The target was a Tse2 ADP-ribosyltransferase toxin domain-containing protein from Pseudomonadota, and the sequence used may represent a single domain. The binding site lay mostly on loops, with a small helical portion.

Target sequence: MDNEIVQFKSLVELREYIIQFDGYRARPTQAGEHPTLYREGDTCNSNTSGVRHRDYFFDVDGAWVLPHNQKGLSFSGTWKHLSGVYKMFSRGTERYPDVHWVLSKADLPKGLKFEPDMSKSSKAKGHYFLTVTERMHVSQLRQKLLWIADRMQKISPDGDLV

Starting minibinder, 93 residues: MSREEVERILREIRENLDAIEKGEKLLKEDMEQLKRDFDELVREIKKNPSKEKARELIKEYRGKVGLFENKKDNVKLFYDIVMQKLENLIKNI

On the target, the site comprised helical residues H53 and R54 and loop residues T43, C44, S46, Y56 through D61, L66, H68 and K71. Helix 2 of the starting binder placed L67 and N70 against the helical pair, and N74, L77, F78 and I81 around target F57. From helix 1, binder K22 reached target V60 and D61. All structures and binding outcomes described here were computed, not measured. Each replacement was compared with the parent sequence, the best design available at that step.

## Step 1: N70D

In silico, N70D raised affinity for the target. The asparagine, on binder helix 2, had rested against target R54. Aspartate formed a salt bridge with that arginine and also contacted target H53, while binder N74 shifted its packing from target F57 to F58. Adding a complementary charge with little change in size probably explained the gain, and N70D was carried forward.

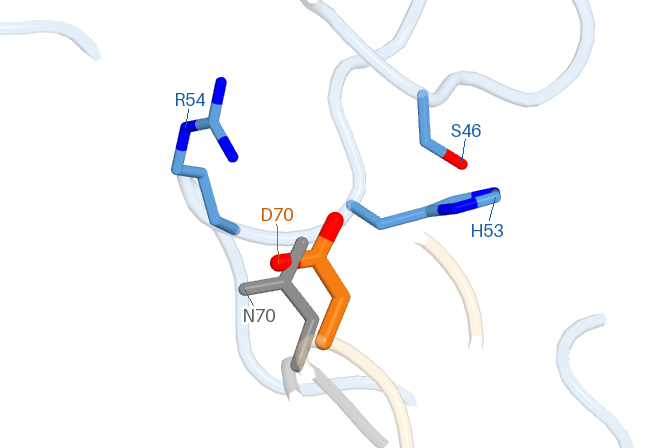
Binder replacement N70D, with the old side chain in gray, the new one in orange and target S46, H53 and R54 in blue. Throughout, dashed lines are the polar contacts of just the one model drawn; some don't hold up in repeat predictions, and the text doesn't count them.

## Step 2: N74M

The N74M variant looked like a far worse binder than the parent sequence in the predictions. Binder N74, on helix 2, had packed against target F58 and hydrogen-bonded to its backbone. With methionine, the binder could not be placed reliably, possibly because this side chain lacks the amide that made the bond.

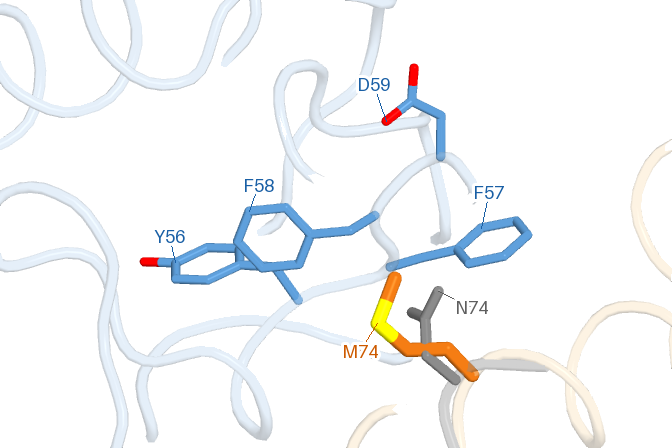
The N74M variant laid onto the parent's pose, with target Y56, F57, F58 and D59.

## Step 3: G66I

Predicted binding improved with G66I. Glycine at this helix 2 position had made no consistent contact, whereas isoleucine grazed target T43, C44 and R54. The benefit may have come from covering a little more target surface, from steadying the helix by removing a flexible glycine, or both. G66I joined N70D in the parent sequence.

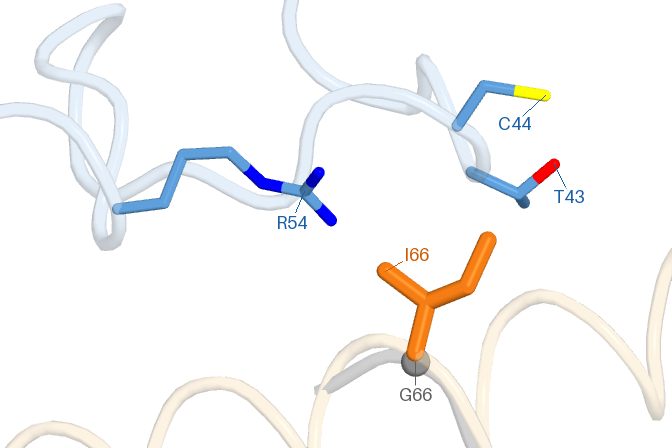
G66I on the binder, near target T43, C44 and R54.

## Step 4: D70K

Set against the parent sequence, the D70K variant was predicted to bind far more weakly. In that parent, binder D70 lay against target H53 and R54, with a salt bridge to R54 and a hydrogen bond to target S46. Lysine yielded no trustworthy model of the complex. The charge reversal presumably turned attraction to the arginine into repulsion.

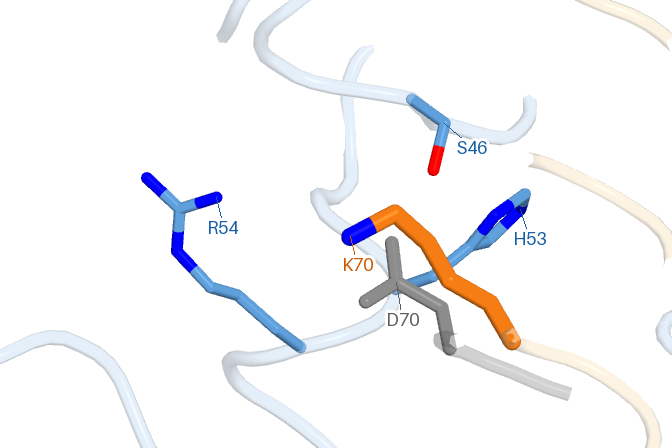
D70K on the binder, with target S46, H53 and R54.

## Step 5: I66V

By computation, I66V left affinity essentially unaltered. Like isoleucine, valine lightly touched target T43, C44 and R54, and it also brushed S46. Both side chains are hydrophobic and beta-branched, and the extra carbon of isoleucine appeared to matter little. The parent sequence kept I66.

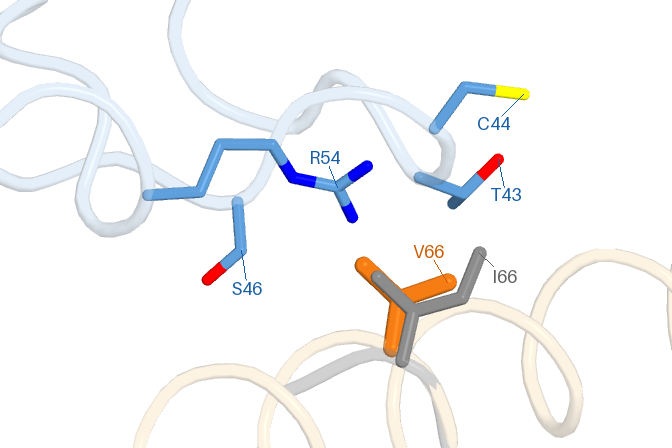
I66V on the binder, near target T43, C44, S46 and R54.

## Step 6: K59N

The modelled K59N variant looked neither better nor worse than the parent sequence. Lysine and asparagine at this helix 2 position each made only marginal contact with target T43, suggesting that the position was too peripheral for the lost charge to matter. K59 was retained.

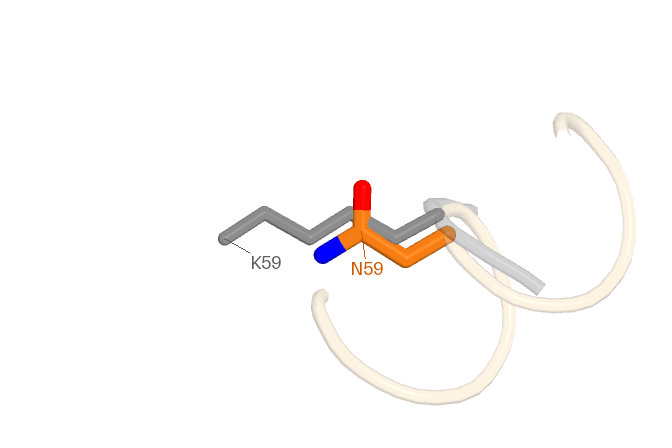
K59N on the binder, with no target residue close enough to be drawn.

## Step 7: G23M

Computed binding worsened with G23M. Glycine on binder helix 1 had only skimmed target V60, whereas methionine packed against it, and binder F78 gained a contact with target D59. These added contacts did not explain the decline, and G23 stayed.

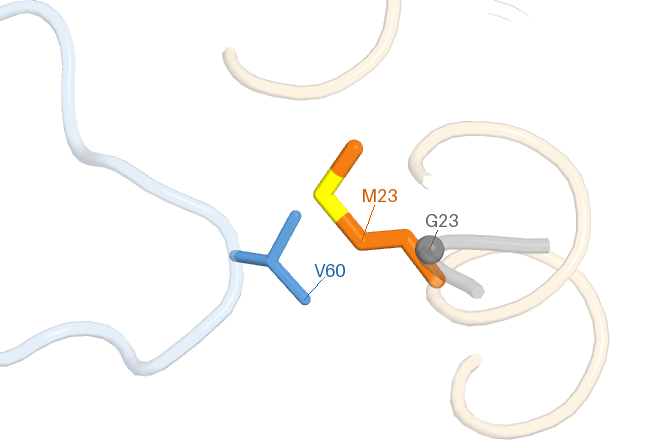
G23M on the binder, beside target V60.

## Step 8: G63E

Relative to the parent sequence, the G63E variant was expected to bind much more weakly. Glycine on helix 2 had just reached target T43, and glutamate made similarly faint contact with T43 and C44. Elsewhere, target S46 lost both its packing with binder L67 and its hydrogen bond with binder D70. The larger side chain may have disturbed how the helix sat against this loop.

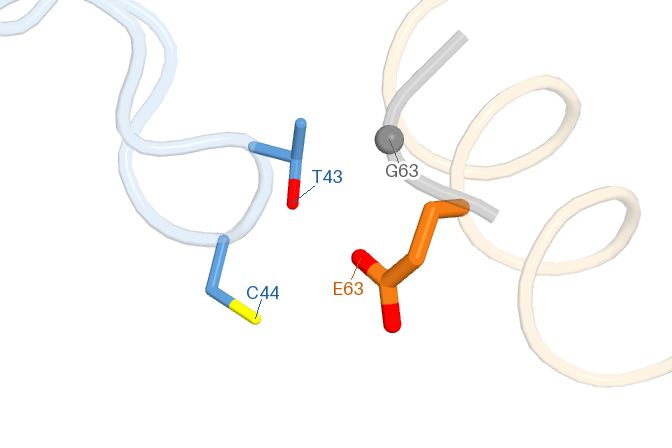
G63E on the binder, near target T43 and C44.

## Step 9: G63Y

In silico, G63Y sharply lowered affinity for the target. Tyrosine pressed against target T43 and S46, where glycine had scarcely met T43. Because an uncharged ring, like glutamate, fared badly, the likelier cause was bulk, or the loss of a backbone geometry that glycine allowed.

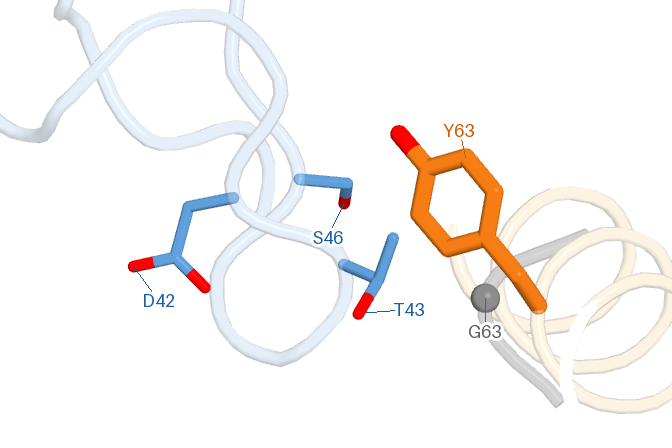
G63Y on the binder, with target D42, T43 and S46.

## Step 10: A19Y

The A19Y variant appeared in the predictions to be a much poorer binder than the parent sequence. Alanine and tyrosine at this helix 1 position both made only glancing contact with target V60, so the contacts offered no explanation. One possibility was that the large ring upset the binder's own packing.

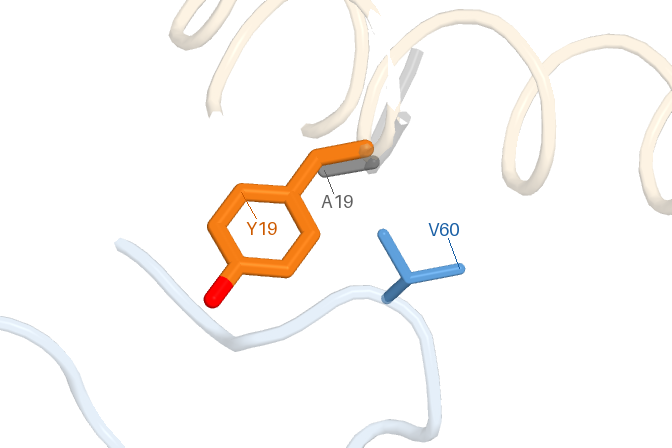
A19Y on the binder, near target V60.

## Step 11: L77H

Modelled binding declined with L77H. Leucine on helix 2 had lain against target F57 and K71. Histidine kept both contacts and added a hydrogen bond to K71. That bond apparently did not make up for placing a more polar group beside the phenyl ring and the lysine's aliphatic stem, and L77 was kept.

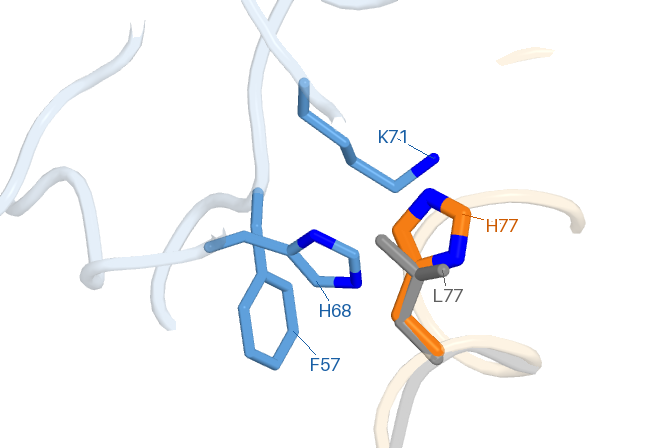
L77H on the binder, with target F57, H68 and K71.

## Step 12: G63F

Compared with the parent sequence, the G63F variant bound far more weakly in the calculations. Like tyrosine, phenylalanine exchanged glycine's faint touch on target T43 for packing against T43 and S46. The tyrosine hydroxyl was therefore unlikely to have been the problem, and all three replacements were consistent with a position that had little room for a side chain.

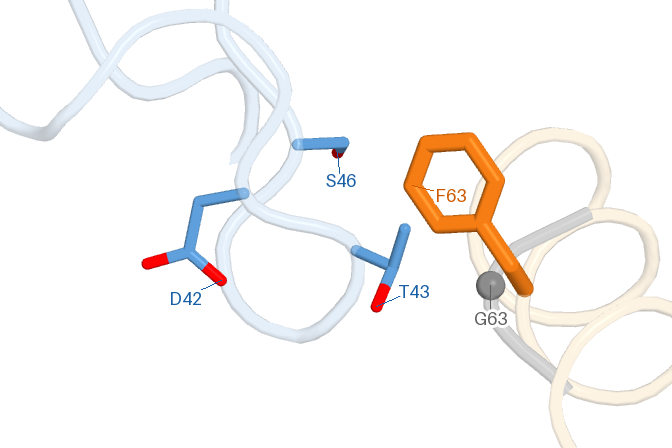
G63F on the binder, with target D42, T43 and S46.

## Step 13: F78M

F78M was computed to lower affinity greatly. Binder F78, on helix 2, had sat against a hydrophobic patch formed by target F57, V60 and L66. No dependable binding arrangement emerged with methionine. Although also nonpolar, its flexible chain probably could not stand in for a broad, rigid ring.

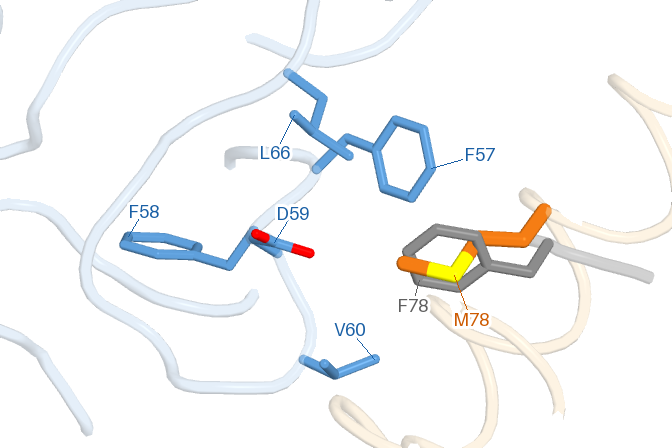
F78M on the binder, with target F57, F58, D59, V60 and L66.

## Step 14: K22Y

As modelled, the K22Y variant looked like a worse binder than the parent sequence. Both residues packed against target V60 from helix 1, so the contacts alone did not distinguish them. Lysine had formed a salt bridge with target D61 in the starting design, however, and removing a positive charge near that aspartate may have been the cost.

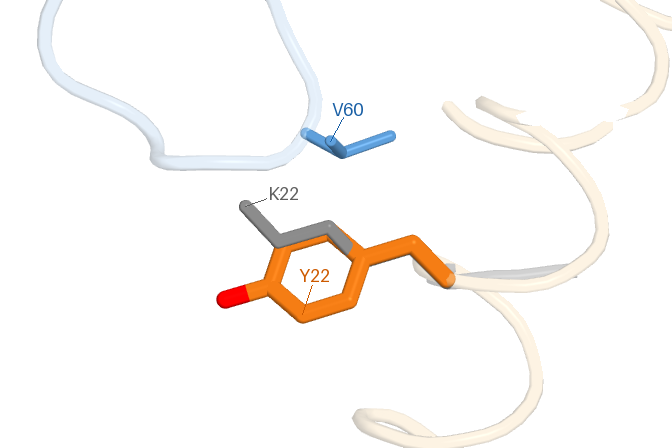
K22Y on the binder, beside target V60.

## Step 15: I66W

Predicted binding weakened with I66W. Tryptophan settled against target C44 but gave up the light contacts that isoleucine had made with target T43 and R54. Together with the tolerance of valine, this suggested that a compact aliphatic side chain fitted here better than a large ring.

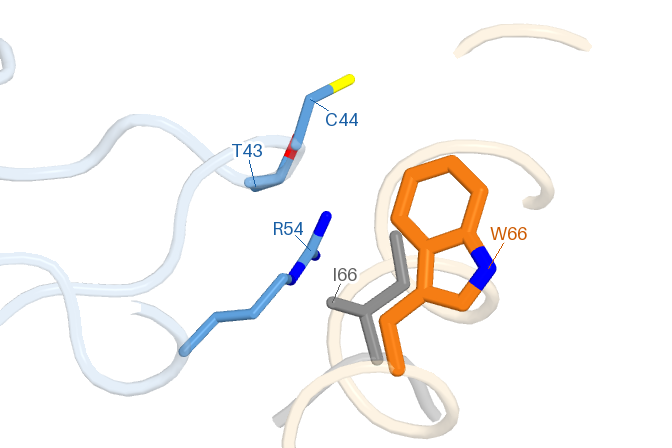
I66W on the binder, with target T43, C44 and R54.

## Step 16: N74L

Against the parent sequence, the N74L variant was predicted to bind far less tightly. Asparagine had contacted target F58 and hydrogen-bonded to its backbone, whereas leucine left the binder's placement uncertain, as methionine had. Leucine is close to asparagine in size and branching, which pointed to the polar amide as the important feature.

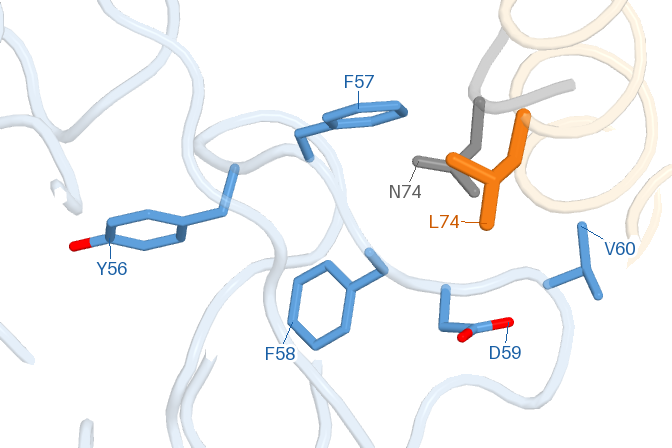
N74L on the binder, with target Y56, F57, F58, D59 and V60.

## Step 17: L67R

In silico, L67R increased affinity for the target. In the parent sequence, this helix 2 leucine rested on target S46. Arginine spanned both S46 and target H53, although binder D70 lost its hydrogen bond to S46. A longer side chain with a polar tip may have better suited this polar surface, and L67R was carried forward.

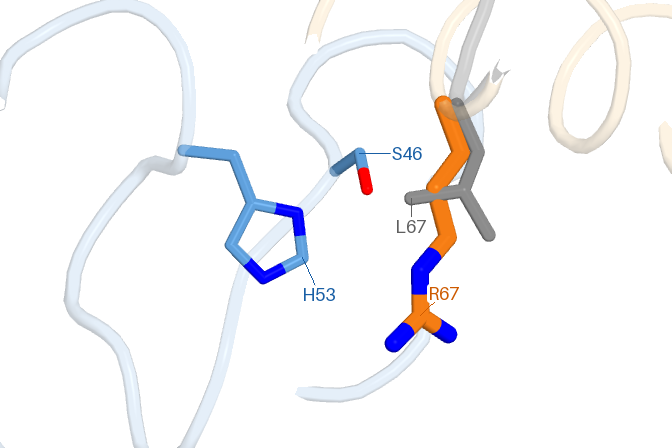
L67R on the binder, with target S46 and H53.

## Final design and target preferences

The best design overall was N70D+G66I+L67R, which was predicted to bind far better than the starting minibinder.

Final sequence: MSREEVERILREIRENLDAIEKGEKLLKEDMEQLKRDFDELVREIKKNPSKEKARELIKEYRGKVIRFEDKKDNVKLFYDIVMQKLENLIKNI

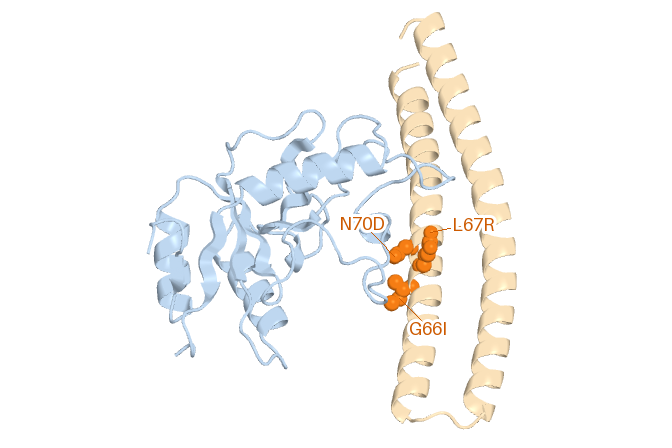
The final complex, with the target in pale blue, the binder in pale orange and the side chains of N70D+G66I+L67R as orange spheres.

The predictions favored an interface carried mainly by binder helix 2. Facing target T43, C44, S46, H53 and R54, they preferred a compact hydrophobic residue at binder position 66 (isoleucine or valine), arginine at 67, and aspartate at 70 to pair with R54. Further along, they favored asparagine at 74 to hydrogen-bond to the target F58 backbone, leucine at 77, and an aromatic ring at 78 over target F57, V60 and L66. Binder I81 also lay against F57 but was never varied. On helix 1, lysine was preferred at 22, where it contacted target V60 and formed a salt bridge with D61 in the final model.

The predictions disfavored a positive charge at binder position 70, nonpolar residues at 74, histidine at 77, methionine at 78 and a bulky ring at 66. They also favored keeping binder A19, G23 and G63 small: larger side chains at 23 and 63 touched more of the target yet lowered predicted affinity.